Q: What is the target?

A: It is the HTH CENPB-type domain-containing protein from *Haemonchus placei*, a parasitic worm; the sequence used may be only one domain of it. Helix-turn-helix folds of this kind commonly bind DNA.

Target sequence: MRVLNFKRLSALLREKVMEATEQGLTLSYAIVRHMAVRLNREHRLNEDFRASKSWIAKFVLECGGD

Q: What is the binder, and where does it sit?

A: It is a nanobody, a single antibody domain that usually grips through three loops: CDR1, CDR2 and CDR3. Residues are numbered sequentially along each chain.

Starting binder sequence: QVQLVESGGGLVQAGGSLRLSCAASGSITRFKSIGWYRQAPGKQREVVATSSNDGRIKYADSVKGRFTISRDNDKNTVDLQMNNLKPEDTADYYCRAMELLPGGSFKIYWGQGTQVTVSS

The modelled site joins helix faces around Met18, Tyr29, Val32 and Val60 to a loop from Gly24 to Ser28 and a chain end at Gly64, Gly65 and Asp66. In the starting design, the binder's CDR3 covers the helices and the first loop, with Phe106 among the target's Leu27, Tyr29, Val32 and Val60. CDR1 and CDR2 meet the chain end.

Q: How are changes judged?

A: Every structure here is computed, and so is every reported effect on binding: each comes from a calculated interface score, not an experiment. Whether any design really binds is unknown. Each candidate is compared with the baseline, the best design so far.

## S52F + K107R

Q: What happens when CDR2 gains an aromatic ring at 52 and CDR3 swaps one basic residue for another at 107?

A: The pair is predicted to stabilize the complex, and it becomes the new baseline. Ser52 hydrogen-bonds to the target's Asp66; Phe52 instead lies against Gly65 and Asp66. Arg107 keeps the side-chain hydrogen bond to the Gly24 backbone and adds one to Thr26. Arginine's larger polar group may help there, but the two changes are not separated.

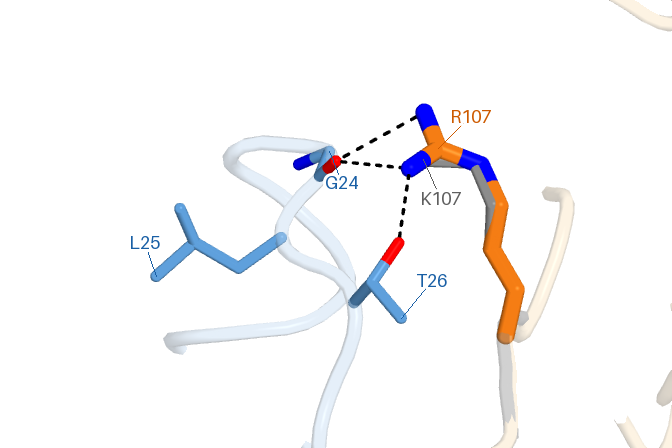
K107R beside the target's Gly24, Leu25 and Thr26, with the old side chain gray, the new one orange and the target's residues blue. Throughout, dashed lines are the polar contacts of just the one model drawn; the description keeps to bonds found in a majority of the models.

## S33L + F52L

Q: Can leucine serve at both 33 in CDR1 and 52 in CDR2?

A: The calculation sees little difference, so the baseline stays. Ser33's hydrogen bond to the Gly64 backbone gives way to Leu33's contacts with Leu61, Gly64 and Asp66. Leu52 only grazes Asp66, where Phe52 had fuller contact. Perhaps the greasy contact gained at 33 offsets what is lost at 52.

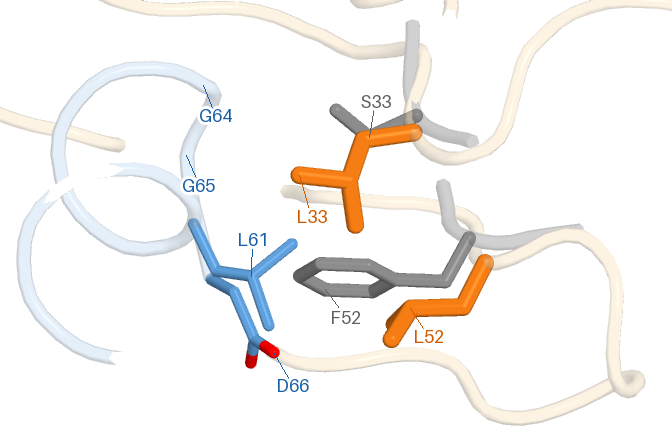
S33L and F52L near the target's Leu61, Gly64, Gly65 and Asp66.

## S33T + F106V

Q: How does the baseline respond to threonine at 33 in CDR1 and valine at 106 in CDR3?

A: This candidate is strongly disfavored by the calculation and is dropped. In the baseline, Ser33 hydrogen-bonds to the Gly64 backbone, while Phe106 fills a greasy patch of Leu27, Tyr29, Val32 and Val60. Valine is much smaller than phenylalanine and may leave that patch underfilled. The model yields no reliable placement, though, so new contacts cannot confirm this.

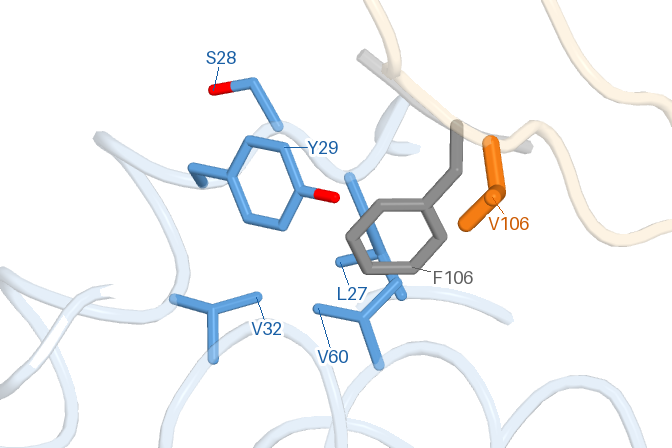
F106V among the target's Leu27, Ser28, Tyr29, Val32 and Val60.

## M98T + F106Y + R107I

Q: What if three CDR3 positions change together, at 98, 106 and 107?

A: The trio is predicted to destabilize the complex by a large margin, and the baseline stands. Before the changes, Met98 touches Val60, Cys63 and Gly64, Phe106 fills its greasy patch, and Arg107 hydrogen-bonds to Thr26 and the Gly24 backbone. Isoleucine cannot make such side-chain hydrogen bonds, which may contribute. Again the binding pose is unreliable, and no single change can be blamed.

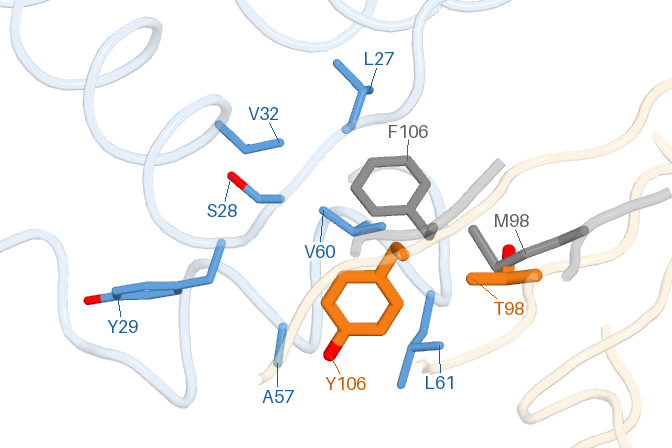
M98T and F106Y near the target's Leu27, Ser28, Tyr29, Val32, Ala57, Val60 and Leu61.

## F52M + L100F + S105G

Q: What do methionine at 52 in CDR2, and phenylalanine at 100 and glycine at 105 in CDR3, do together?

A: They are disfavored by the calculation, and the baseline is kept. Met52 still covers Gly65 and Asp66, and Phe100 gains contact with Val60. Gly105 touches the Leu27-Ser28 stretch only lightly, much as Ser105 does. Elsewhere, Met98 leaves Val60, and the backbone hydrogen bond between the binder's Gly104 and the target's Tyr29 disappears. The bulkier Phe100 may crowd its neighbors, but the trial does not isolate it.

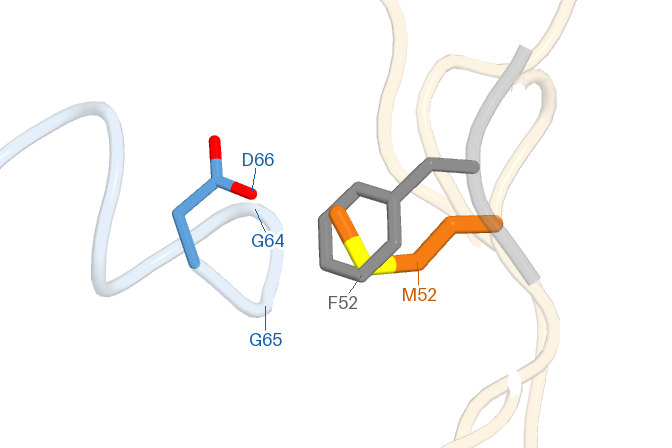
F52M beside the target's Gly64, Gly65 and Asp66.

## M98L

Q: What does a single change from methionine to leucine at CDR3 position 98 do?

A: It is favored by the calculation and carried forward as the baseline. Met98 touches Val60, Cys63 and Gly64; Leu98 keeps Val60 and Gly64 and trades Cys63 for Leu61. The branched, greasy side chain plausibly suits the Val60-Leu61 surface. Because this change stands alone, the gain belongs to it.

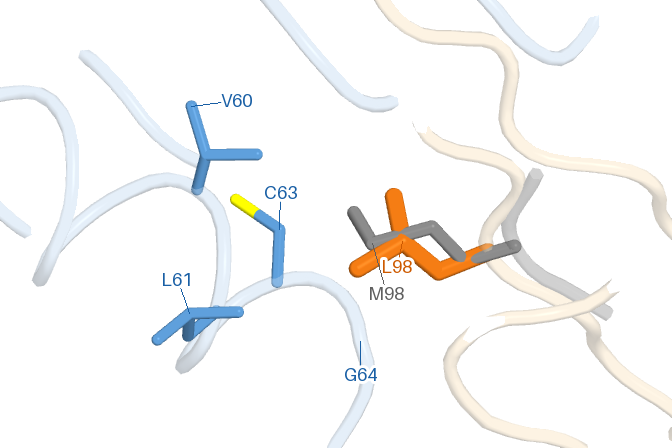
M98L near the target's Val60, Leu61, Cys63 and Gly64.

## L100V + R107M

Q: Can CDR3 take a shorter side chain at 100 and an uncharged one at 107?

A: This pair is predicted to destabilize the complex, so the baseline does not move. Leu100 lightly touches Tyr29 and Val60, and Val100 reaches only Tyr29. Met107 rests against Gly24, Leu25 and Thr26 but loses Arg107's hydrogen bonds to Thr26 and the Gly24 backbone. Losing that polar pairing may matter most, although the two effects remain tangled.

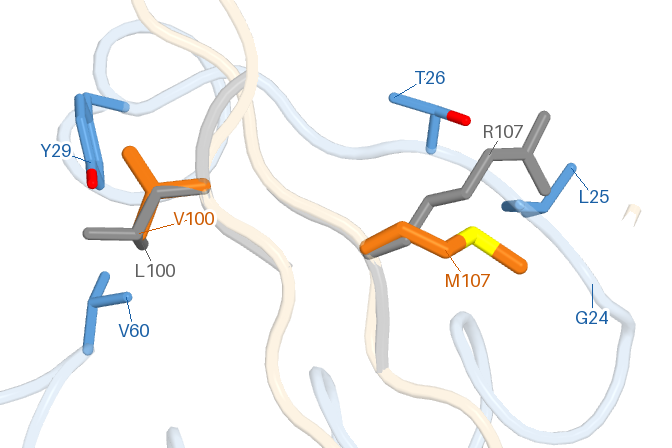
L100V and R107M near the target's Gly24, Leu25, Thr26, Tyr29 and Val60.

## F106M

Q: Is a flexible, greasy side chain enough at CDR3 position 106?

A: The calculation strongly disfavors this lone change, and it is not adopted. Phe106 touches Val17, Leu27, Tyr29, Val32 and Val60. Met106 keeps Val17, Leu27, Val60 and the backbone hydrogen bond to Leu27, but loses Tyr29 and Val32. The likely reason is that methionine lacks the aromatic ring that fills this patch.

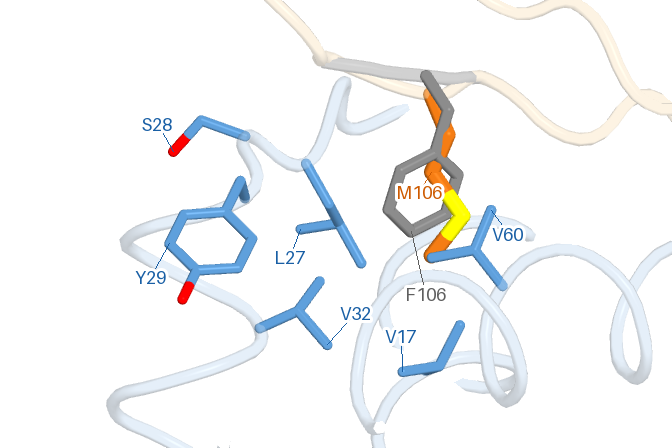
F106M among the target's Val17, Leu27, Ser28, Tyr29, Val32 and Val60.

## S33G + L98H + F106Y

Q: What follows from glycine at 33 in CDR1, with histidine at 98 and tyrosine at 106 in CDR3?

A: The combination comes out as destabilizing in the prediction, and the baseline remains. Gly33 loses the hydrogen bond to the Gly64 backbone. His98 and Tyr106 both gain hydrogen bonds to Asp66, yet the binder shifts, and position 106 gives up Val17, Leu27, Tyr29 and Val32 as packing partners. New polar contacts may not repay that lost greasy contact; the three changes cannot be judged separately.

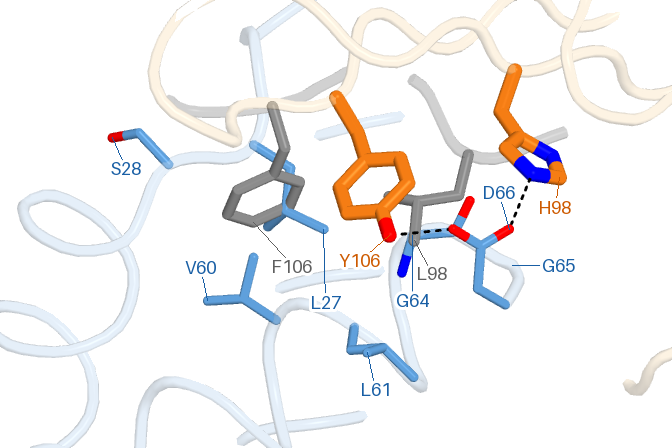
L98H and F106Y near the target's Leu27, Ser28, Val60, Leu61, Gly64, Gly65 and Asp66.

## S105R + I108V

Q: How does CDR3 fare with a long, charged residue at 105 and a slightly smaller greasy one at 108?

A: The predicted binding is nearly unchanged, and the baseline stays. Arg105 keeps Ser28 and adds contact with Thr26. Val108 still meets Thr21 but loses Cys63, as expected of a shorter side chain. These modest exchanges may simply balance.

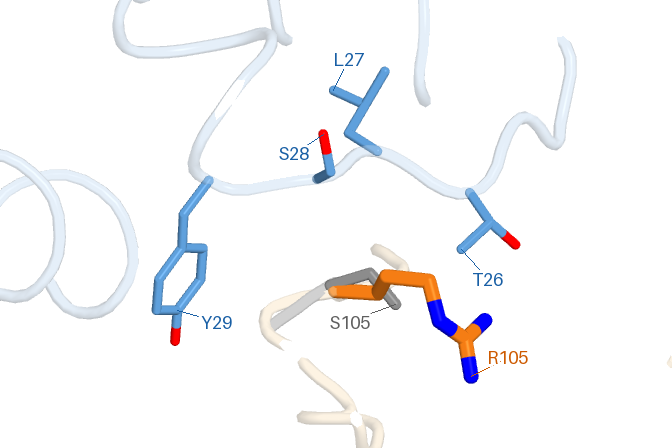
S105R near the target's Thr26, Leu27, Ser28 and Tyr29.

## S105A

Q: Does the hydroxyl group of Ser105 in CDR3 matter?

A: Removing it makes almost no difference to the calculation, and the baseline is retained. Ser105 rests against Ser28; Ala105 has only faint contact with Thr26, Leu27, Ser28 and Tyr29. Ser105 makes no hydrogen bond to the target in the model, which fits the small effect.

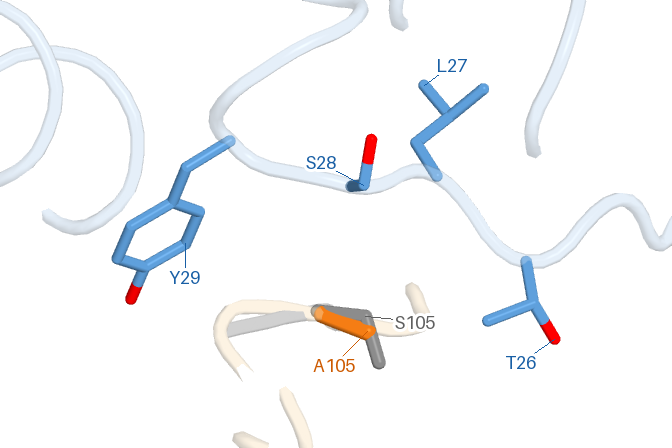
S105A near the target's Thr26, Leu27, Ser28 and Tyr29.

## F52I + R96L + G104Q

Q: What do isoleucine at 52 in CDR2, and leucine at 96 and glutamine at 104 in CDR3, achieve together?

A: The trio is predicted to stabilize the complex and becomes the baseline. Ile52 keeps contact with Asp66. Leu96 gives up Arg96's hydrogen bonds to the Cys63 and Gly64 backbone but gains Met18, while staying against Gly64. Gln104 keeps the backbone hydrogen bond to Tyr29 and adds side-chain contact there. Greasy contact with Met18 may help, but credit cannot be divided.

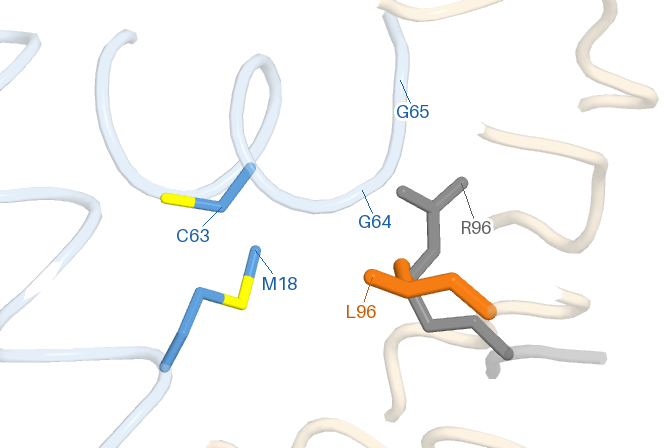
R96L near the target's Met18, Cys63, Gly64 and Gly65.

## I52L + L101F + F106N

Q: What if leucine enters at 52 in CDR2, with phenylalanine at 101 and asparagine at 106 in CDR3?

A: The prediction is strongly destabilizing, so the baseline holds. Ile52 had rested on Asp66, Leu101 had lightly met Thr26, and Phe106 had filled the greasy patch. Small, polar asparagine is a poor match for that patch, a plausible cause. No trustworthy pose emerges to test the idea.

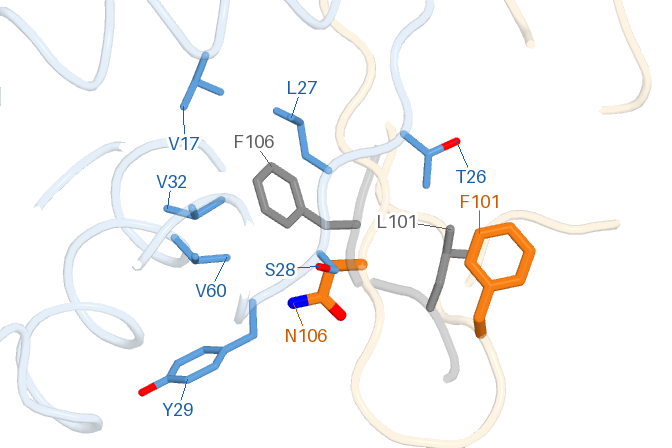
L101F and F106N near the target's Val17, Thr26, Leu27, Ser28, Tyr29, Val32 and Val60.

## I52N + Q104G

Q: Can CDR2 turn polar at 52 while CDR3 returns to glycine at 104?

A: This candidate is disfavored by the calculation and goes no further. Asn52 has only slight contact with Asp66, and the salt bridge from the binder's Lys58 to Asp66 is lost. Gly104 keeps the backbone hydrogen bond to Tyr29 but, having no side chain, loses the packing. Either loss could contribute.

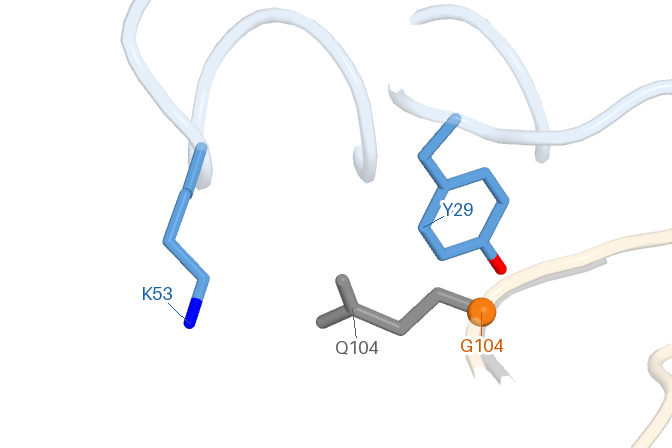
Q104G near the target's Tyr29 and Lys53.

## I52V + S105D + R107Q

Q: What is the effect of valine at 52 in CDR2, plus aspartate at 105 and glutamine at 107 in CDR3?

A: Together they are predicted to destabilize the complex, leaving the baseline in place. Val52 still meets Asp66, and Asp105 gains firmer contact with Ser28. Gln107 keeps the hydrogen bond to Thr26 but loses Arg107's packing there, perhaps because it is shorter. The contacts do not show which change costs most.

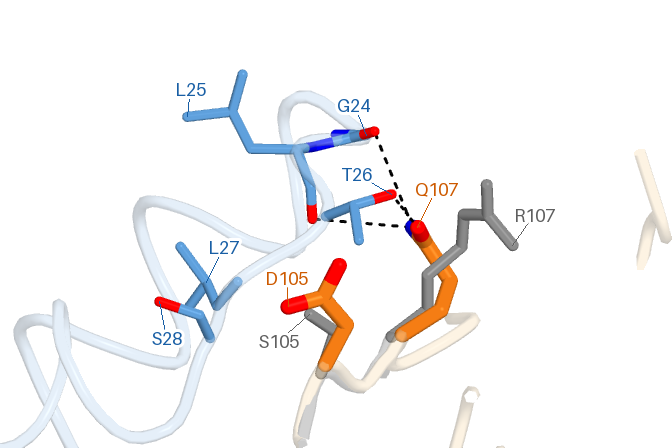
S105D and R107Q near the target's Gly24, Leu25, Thr26, Leu27 and Ser28.

## S105N

Q: Does a larger polar side chain at CDR3 position 105 change the picture?

A: Hardly: the calculation rates the two designs about equal, and the baseline stays. Ser105 has only light contact with the loop, whereas Asn105 rests against Thr26 and Ser28. No new hydrogen bond accompanies that contact, which may be why it adds little.

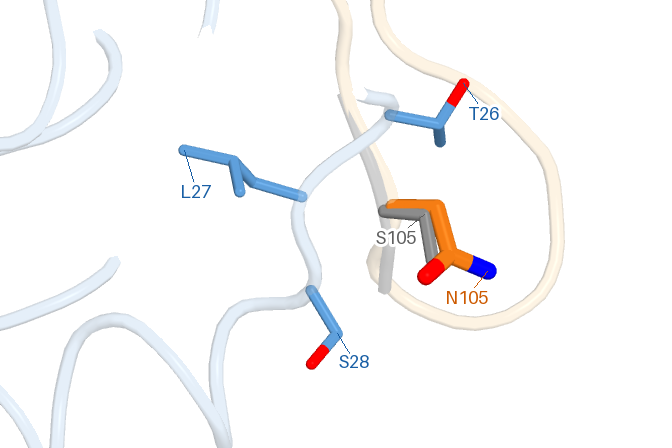
S105N near the target's Thr26, Leu27 and Ser28.

## T50N + I52L + L100A

Q: How does the baseline take asparagine at 50 and leucine at 52 in CDR2, with alanine at 100 in CDR3?

A: The result is a large predicted destabilization, and the changes are rejected. Asn50 keeps Thr50's hydrogen bond to the Gly65 backbone and adds one to Gly64's, while Leu52 still meets Asp66. Ala100 loses the light contacts with Tyr29, Val60 and Leu61, as its small size would suggest. That seems too little to explain so large an effect.

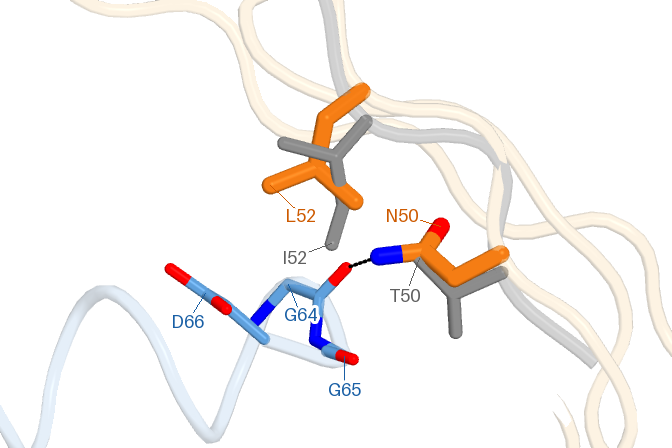
T50N and I52L near the target's Gly64, Gly65 and Asp66.

## The final design

Q: Which design is the overall best?

A: It is the baseline formed by F52I + R96L + G104Q. Relative to the start it carries S52I + R96L + M98L + G104Q + K107R, and the calculation favors it by a large margin.

Final binder sequence: QVQLVESGGGLVQAGGSLRLSCAASGSITRFKSIGWYRQAPGKQREVVATSINDGRIKYADSVKGRFTISRDNDKNTVDLQMNNLKPEDTADYYCLALELLPGQSFRIYWGQGTQVTVSS

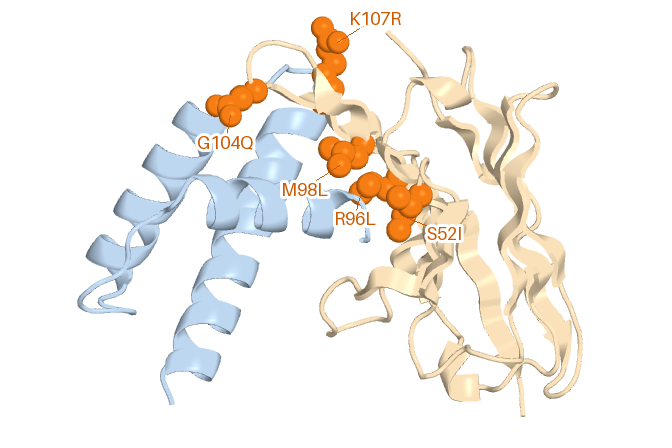
The whole final complex, with the target pale blue, the binder pale orange and the side chains that differ from the start as orange spheres.

## What this target wants

Q: What should a binder offer this site?

A: The predictions favor an aromatic, greasy Phe106 against Val17, Leu27, Tyr29, Val32 and Val60. Methionine alone is costly there, and every candidate with valine, tyrosine or asparagine also does worse, though alongside other changes. At 98, leucine is the clearest gain; threonine and histidine appear only in losing combinations.

At 107, arginine looks best, since it can both hydrogen-bond to and pack against Thr26. Isoleucine, methionine and glutamine all fare worse, but never alone. Leu96 and Gln104 arrive in a favored trio, so their separate worth is unproven.

Near Asp66, the predictions favor a greasy residue at 52, with Arg56 and Lys58 supplying positive charge. Isoleucine is the final choice, yet no trial isolates position 52. Thr50 and Leu100 are best left alone, with similar doubt. Position 105 is forgiving: alanine and asparagine each change little.

Above all, avoid trading the greasy contacts of Phe106 for polar ones.